# Substitutions in a minibinder against a HIT domain protein

The target was a HIT domain-containing protein from Methanoplanus limicola, possibly a single domain of it: MRDHAYIHDGVKIDSTTCPFCHPETKDIIFKNAFWYARWDAFPATRGHLLIIPFRHCAGYFDTTEEEQASLPEMLFACKKILDEKFSSAGYNIVINVGKAADQRVMHCHVHMIPRYTADADDLPGGIRGFVIDRHERVI

The starting design was a helical minibinder of 72 residues: SFAARLEELAAMEDPDEKLDLYRELNRDFGDIPEADGMDPEATFRRLRAALEEIVRAYAENGEPERLEMLIN

Folding the sequences together gives this model.
């Protein structure tokens, strides 16, 4: 609930005011020709990062074929980085497309959210808890 | 040290200054300093607590636009 209901005012969604259009070099964890990765400012779990195209486009279905073809490289590189830094037990990879799916910034971004065993029950998986972690169900 | 900066963050009352330091620590947390020997999950929860205080302060001050640039 917190990532939608409490922040909603007056922010224009265009390239001039877009928080993702002008990344500073110090905030880029990894990049390829079409995407960069950064830490989420409101992380759901430790190591939650975003994979964001440099080009301003509203959502994933507005990406070019070249952007689409290059995303797997970013996912695998980011997984390697997260594995080394956080020893995560799994990942949610989520793209919210449109306001109805809780997209707040209308610049395409892919969430990559590390998951950890143990106290992971306090943070529902994926889409707000409709997905139950099978490790925790078996235990 | 990261631990000292985290204590400073927790003690800050001015939300603008608190947000500036939060951004630095959130960026640095991705490369958790080994020298401090900190528990990553406990550290993360302390960062989240500070962020929640900032959000509450801006909401109470009628300045929610200062946070929209951080929410995705």
């Amino acid at each position: 609930m917190r990532d939608h209901a409490y922040i909603h005012d007056g922010v224009k969604i265009d390239s001039t005011t877009c928080p993702f259009c002008h990344p500073e070099t110090k905030d880029i964890i990894f990049k390829n020709a079409f995407w960069y990765a950064r830490w989420d400012a409101f992380p759901a779990t430790r190591g939650h990062l975003l994979i964001i195209p440099f080009r301003h486009c509203a959502g994933y279905f507005d990406t070019t074929e070249e952007e689409q073809a290059s995303l797997p490289e970013m996912l695998f590189a980011c997984k390697k980085i997260l594995d080394e830094k956080f020893s995560s037990a799994g990942y949610n990879i989520v793209i919210n497309v449109g306001k109805a799916a809780d997209q707040r910034v209308m610049h395409c971004h892919v969430h990559m959210i590390p998951r950890y065993t143990a106290d992971a029950d306090d943070l529902p998986g994926g889409i707000r808890g409709f997905v139950i972690d099978r490790h925790e169900r078996v235990i | 040290s990261f631990a000292a900066r985290l204590e400073e963050l927790a003690a800050m009352e001015d939300p603008d200054e608190k947000l500036d330091l939060y951004r630095e620590l959130n960026r640095d947390f991705g490369d958790i300093p080994e020298a401090d020997g900190m528990d990553p999950e406990a550290t993360f929860r302390r960062l989240r607590a500070a962020l929640e205080e900032i959000v509450r302060a801006y909401a109470e001050n009628g300045e929610p636009e200062r946070l929209e640039m951080l929410i995705n």

The site centered on the target loop from Asp40 to Arg46, which offered backbone hydrogen bonds, the nonpolar rings of Phe42 and Pro43, and a positive charge. Binder helices 2, 3 and 4 met this loop, while the binder's tail reached target His109.

All structures and outcomes here came from computation, and no binding was measured. Each variant was made from, and compared with, the best design so far, called the baseline.

## N26Y and I71F

Binder Asn26, in helix 2, hydrogen-bonded to the backbone of target Asp40, and Ile71, in the tail, lay against target Phe42 and Arg104. The variant ranked lower. It could not be placed reliably on the target, so crowding by the larger rings was only a possible explanation.

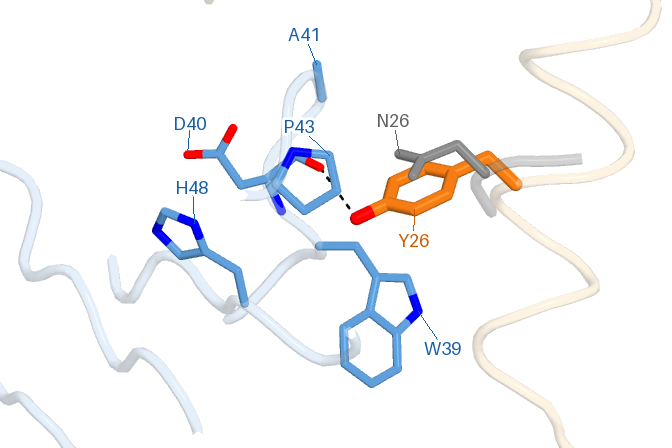
N26Y, with the old side chain gray, the new one orange, and target residues including Trp39, Asp40 and Ala41 blue. In every panel, a dashed line is a polar contact in that particular model; the text goes by what most predictions agree on, which may be fewer bonds.

## F44D and L51S

In binder helix 3, Phe44 covered target Pro43, Thr45 and Arg46, and Leu51 touched target Phe42. Predicted affinity fell. No dependable arrangement of the complex emerged, plausibly because polar groups had replaced much of the helix's nonpolar face.

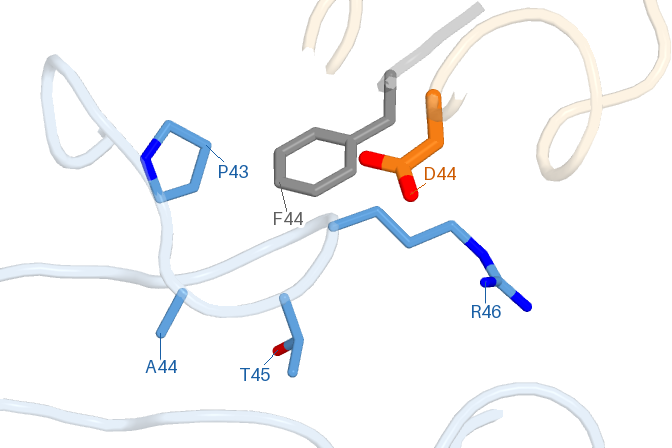
F44D beside target Pro43, Thr45 and Arg46.

## L67I, L70Y and N72S

In binder helix 4, Leu67 grazed target Phe42, and Leu70 rested on target Ala41 and Phe42. The terminal Asn72 touched target Phe20, Leu50, Val105 and His109. The calculation favored this variant, which became the baseline.

Ile67 now packed against target Phe42, Tyr70 met target Pro19, and Ser72 hydrogen-bonded to target Asp40. Closer packing and a small hydroxyl suited to an acidic partner may both have helped, but their effects were not separated.

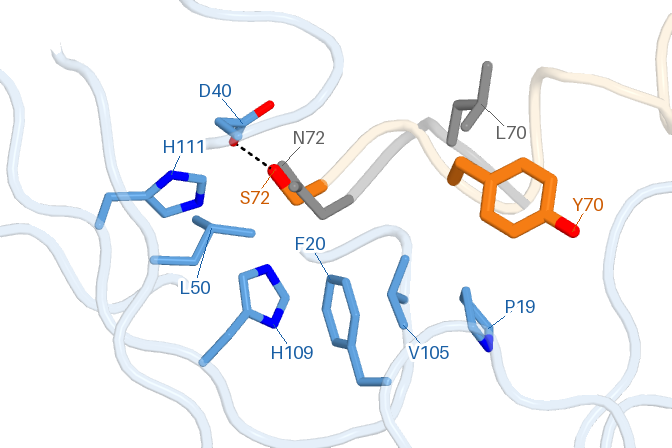
N72S and L70Y with target Pro19, Asp40, Leu50 and His109.

## R23L and M69A

Binder Arg23, in helix 2, had no consistent partner, while Met69, in helix 4, brushed target His8, Ile13, Thr17, Pro19 and Val105. Predicted affinity rose, and both substitutions were kept.

Leu23 just reached target Ala41, and Ala69 made no lasting contact. Binder Tyr70 left target Pro19, and binder Glu68 no longer sat near target Asp9. Relief of repulsion between those acids may have contributed.

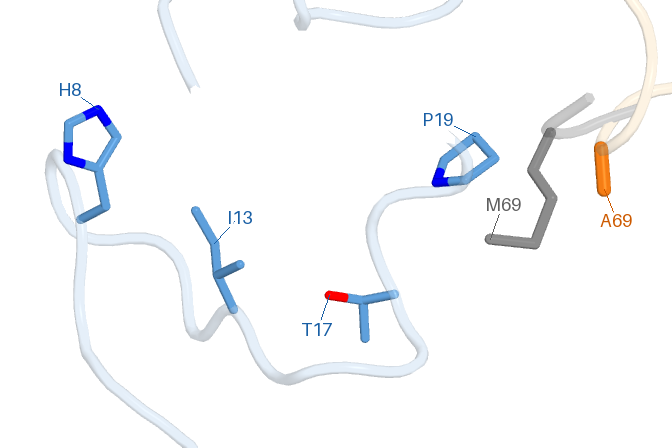
M69A near target His8, Ile13, Thr17 and Pro19.

## L23F, F44Y and E52L

Binder Leu23 skimmed target Ala41, Phe44 covered target Pro43, Thr45 and Arg46, and Glu52, in helix 3, had no regular partner. The variant ranked far lower.

Phe23 packed against target Ala41, and Tyr44 added hydrogen bonds to the backbone of target Pro43 and Ala44. Elsewhere, however, binder Asp31 lost its backbone hydrogen bond to target Lys85, and binder Pro33 left target Lys85 and Phe86. These losses may have outweighed the local gains.

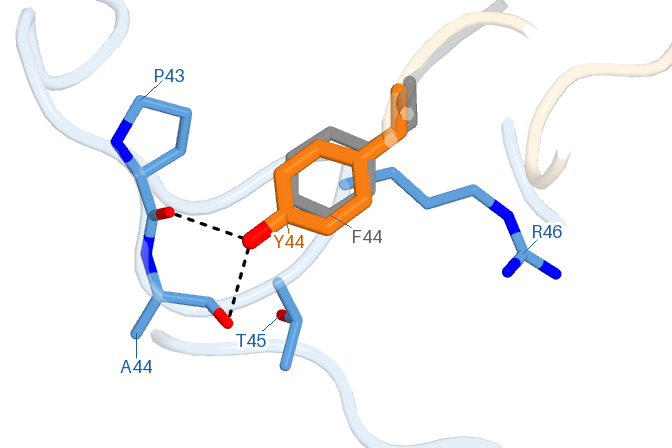
F44Y alongside target Pro43, Ala44, Thr45 and Arg46.

## F2Y and D20A

Neither binder Phe2, in helix 1, nor Asp20, in helix 2, consistently touched the target. The pair was disfavored by the calculation.

The new residues also lacked partners, suggesting an indirect effect. Binder Asp31 gained a salt bridge to target Lys85 but lost hydrogen bonds to target Trp39 and Lys85, and binder Pro33 slipped off that lysine.

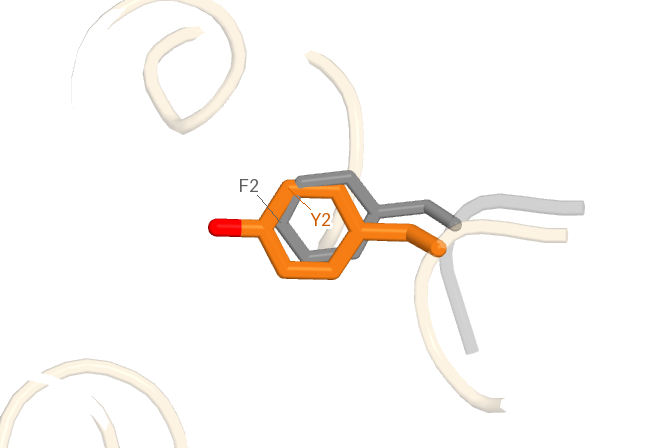
F2Y, with no target residue close enough to be drawn.

## I67W and S72H

Binder Ile67 lay on target Phe42, while Ser72 hydrogen-bonded to target Asp40 and, through its backbone, to target His109. Predicted affinity fell.

Trp67 retained the packing. His72 touched target Phe20 and Leu50 and made backbone hydrogen bonds to target His109 and His111, but these perhaps failed to replace the bond to target Asp40.

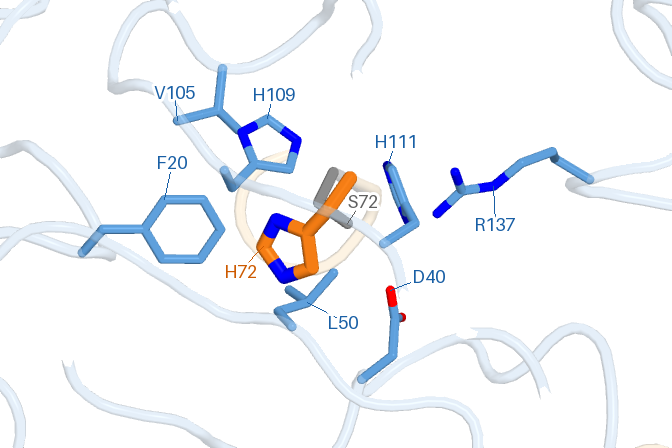
S72H among target Phe20, Asp40, Leu50, His109 and His111.

## R27M, P33Q and E41Y

Binder Arg27, in helix 2, formed a salt bridge with target Asp27, despite lying near target Lys26. The binder's loop residue Pro33 sat on target Lys85 and Phe86, and Glu41, in helix 3, paired with target Arg46. The calculation strongly disfavored the variant.

Met27 touched target Asp27 and Trp39, Gln33 kept only faint contact, and Tyr41 hydrogen-bonded to target Asp119. Losing the salt bridges probably hurt, as may the accompanying loss of binder Asp31's hydrogen bonds.

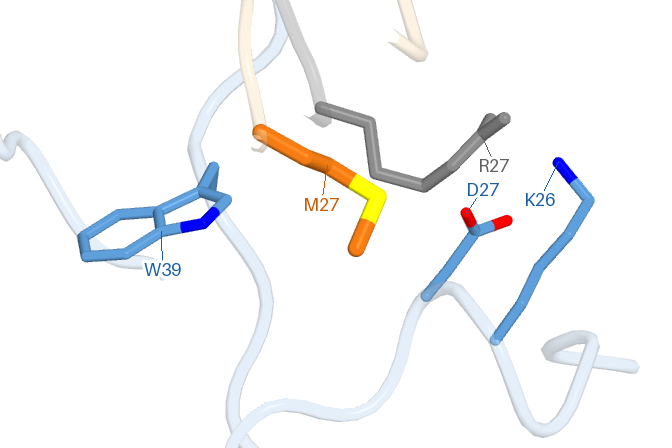
R27M beside target Lys26, Asp27 and Trp39.

## G30D and P40V

Binder Gly30, in helix 2, lightly touched target Trp39, Lys85 and Phe86, and Pro40, in helix 3, grazed target Arg46. The variant ranked far lower. Its placement was too uncertain to assign contacts, though aspartate may have fitted poorly where glycine had approached aromatic rings.

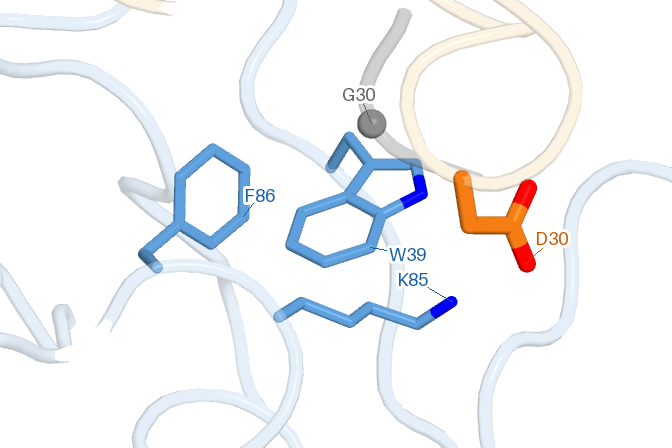
G30D laid onto the earlier design's pose, near target Trp39, Lys85 and Phe86.

## R27Y and D31I

Binder Arg27 paired with target Asp27, and Asp31, a turn along helix 2, hydrogen-bonded to target Trp39 and Lys85. Predicted affinity fell sharply.

Tyr27 lay against target Lys26, Asp27 and Trp39, while Ile31 kept only the backbone bond to target Lys85. Packing apparently made a poor replacement for polar side-chain interactions here.

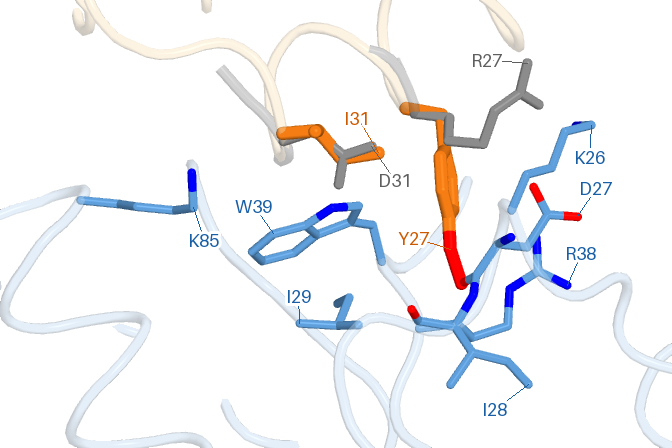
R27Y and D31I with target Lys26, Asp27, Trp39 and Lys85.

## R27N and I67R

Binder Arg27 supplied the salt bridge to target Asp27, and Ile67 leaned on target Phe42. This pair ranked far below the baseline.

Asn27 offered a neutral hydrogen bond to target Asp27, and Arg67 scarcely reached target Phe42. Either the missing charge pair or the poorer nonpolar packing could have been responsible.

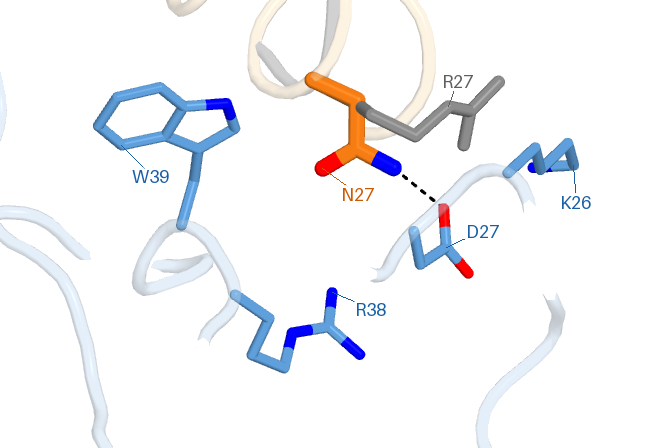
R27N near target Lys26, Asp27, Arg38 and Trp39.

## I32N and E41D

Binder Ile32, in a loop, had no stable target contact, and Glu41 formed a salt bridge with target Arg46. The variant ranked higher and became the baseline.

Asn32 likewise had no partner, and the shorter Asp41 preserved the bridge. The contacts did not explain the gain.

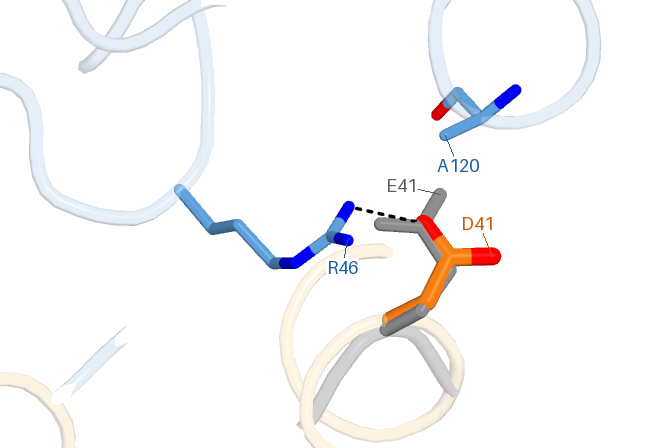
E41D with target Arg46 and Ala120.

## D31N and R48M

Binder Asp31 hydrogen-bonded to target Trp39 and Lys85, while Arg48, in helix 3, now only brushed target Asp122. Predicted affinity rose, and both substitutions were carried forward.

Asn31 preserved the hydrogen bonds without a charge, Met48 settled on target Pro43, and binder Arg27 gained packing against target Asp27. A flexible nonpolar chain plausibly suited the proline ring, although neither substitution was tested alone.

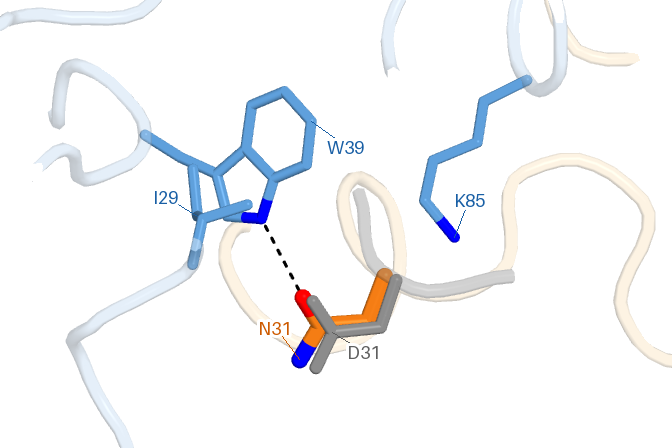
D31N beside target Ile29, Trp39 and Lys85.

## L23M and D41E

Binder Leu23 grazed target Ala41, and binder Asp41 paired with target Arg46. The ranking was essentially unchanged, so the baseline stood.

Met23 packed against target Ala41, while Glu41 touched target Arg46 without a salt bridge. The effects may have cancelled, or both may have been small.

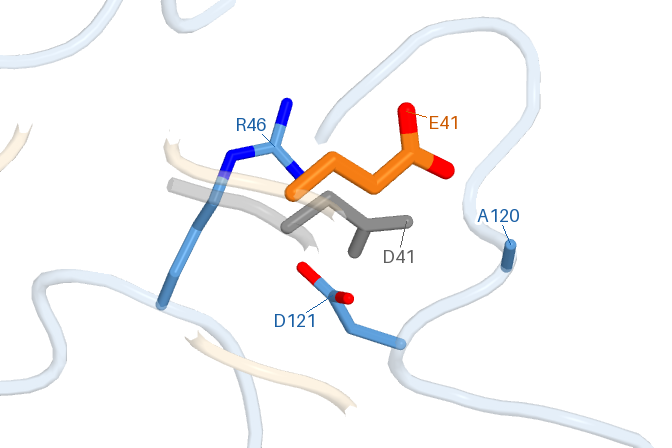
D41E near target Arg46, Ala120 and Asp121.

## A3E, P40D and S72Q

Binder Ala3, in helix 1, had no partner, Pro40 skimmed target Arg46, and Ser72 hydrogen-bonded to target Asp40 and His109. The calculation disfavored the combination.

Glu3 remained unengaged, and the binder's new Asp40 formed a salt bridge with target Arg46. Gln72 hydrogen-bonded to target Val105 and His109 but missed target Asp40, again suggesting that serine suited this spot better than a longer side chain.

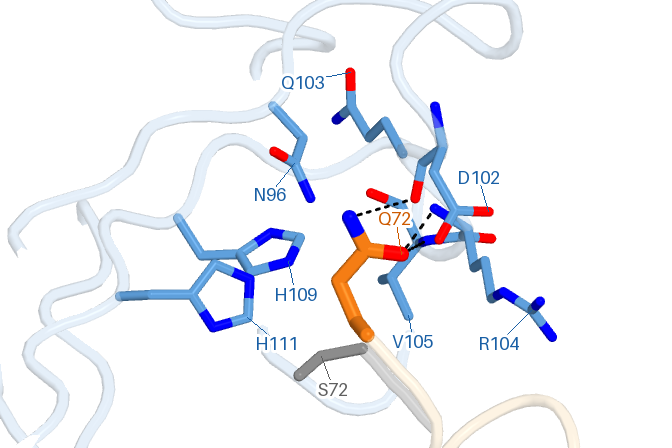
S72Q among target Arg104, Val105, His109 and His111.

## Y22M and R27N

In binder helix 2, Tyr22 hydrogen-bonded to the backbone of target Ala41, and Arg27 paired with target Asp27. The variant ranked lower.

Met22, lacking a hydroxyl, made only glancing contact, and Asn27 replaced the salt bridge with a hydrogen bond. New packing of binder Leu23 on target Ala41 apparently did not compensate.

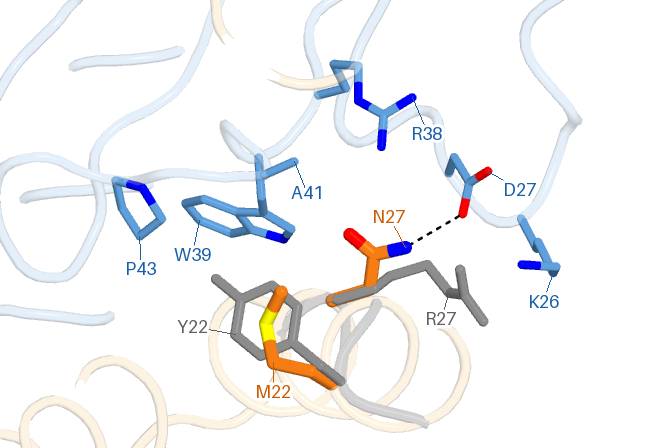
R27N and Y22M with target Lys26, Asp27, Ala41 and Pro43.

## F44Y, E65D and E68D

Binder Phe44 covered target Pro43, Thr45 and Arg46, whereas Glu65 and Glu68, in helix 4, lacked steady partners. Predicted affinity stayed about level, and the baseline was retained.

Neither aspartate engaged the target. Tyr44 kept the packing and again hydrogen-bonded to the target backbone. It thus seemed tolerated, suggesting that its earlier poor showing depended on the accompanying substitutions or the older baseline.

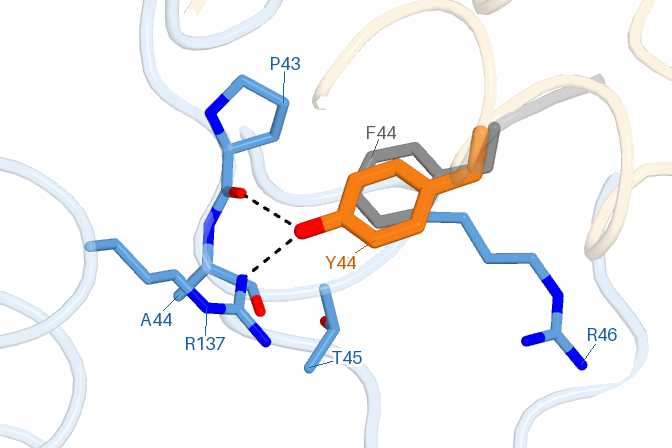
F44Y beside target Pro43, Ala44, Arg46 and Arg137.

## Y22W, F44D and V55F

Binder Tyr22 bonded to target Ala41, Phe44 lay across target Pro43, Thr45 and Arg46, and Val55, in helix 3, touched target Phe42. Predicted affinity fell steeply.

The binder shifted. Trp22 packed without the hydrogen bond, Asp44 paired with target Arg128, and Phe55 reached target Ile127 as well as Phe42. Binder Asp41 and Ile67 lost their packing, so the new contacts probably came at the expense of the fit around the central loop.

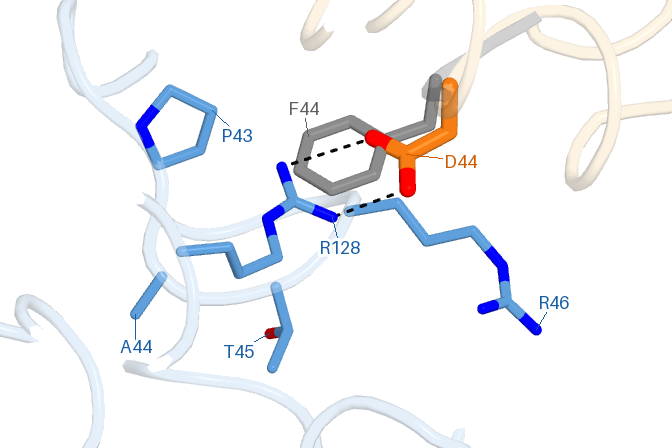
F44D with target Pro43, Arg46 and Arg128.

## F44L, A69L and Y70V

Binder Phe44 rested on target Pro43, Thr45 and Arg46. Ala69 lightly touched target Pro19, as Tyr70 did target Ala41 and Phe42. The variant was strongly disfavored by the calculation.

Leu44 kept the same partners, Leu69 had none, and Val70 grazed target Ala41. The binder moved, taking Val55 and Ile67 off target Phe42 and breaking Ser72's bond to target Asp40. That movement likely mattered, but could not be traced to one substitution.

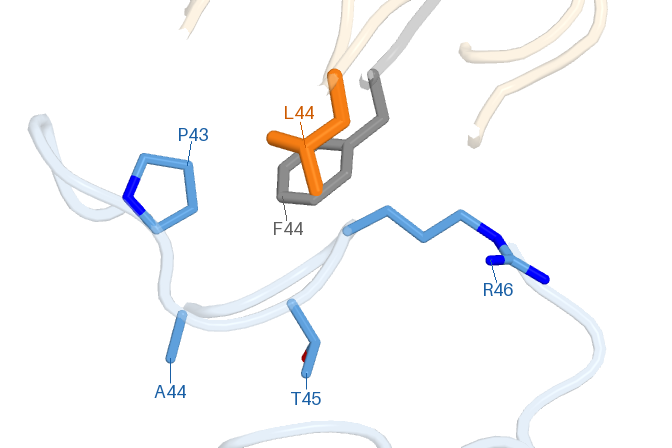
F44L against target Pro43, Thr45 and Arg46.

## The resulting design

The best design carried R23L, D31N, I32N, E41D, R48M, L67I, M69A, L70Y and N72S. It ranked far higher than the start, and its interface was predicted with confidence.

Its sequence was: SFAARLEELAAMEDPDEKLDLYLELNRDFGNNPEADGMDPDATFRRLMAALEEIVRAYAENGEPERIEAYIS

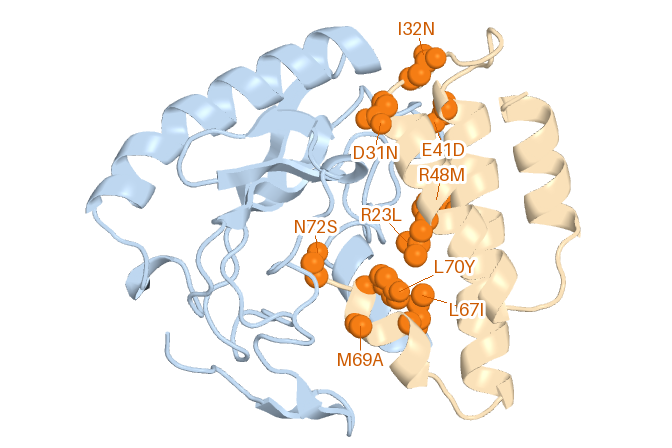
The whole final complex, with the target pale blue, the binder pale orange, and side chains that differ from the start as orange spheres.

## What the predictions favored

The predictions favored nonpolar cover for the target's central loop: binder Leu51, Val55, Ile67 and Ile71 around target Phe42, with Met48 and an aromatic ring at binder position 44 over target Pro43.

Polar anchors surrounded this patch. Binder Tyr22 and Asn26 hydrogen-bonded to the target backbone, the positive Arg27 met target Asp27, and an acid at binder position 41 faced target Arg46. Binder Asn31 and Pro33 held the target's Trp39, Lys85 and Phe86 patch, and the small Ser72 reached target Asp40.

Because substitutions came in groups, individual preferences remained inferences. The predictions argued against replacing binder Arg27, enlarging Ser72, removing the ring at position 44, or disturbing positions 30, 31 and 33 in ways that cost their contacts. They generally favored preserving these anchors over adding bulk to reach new partners.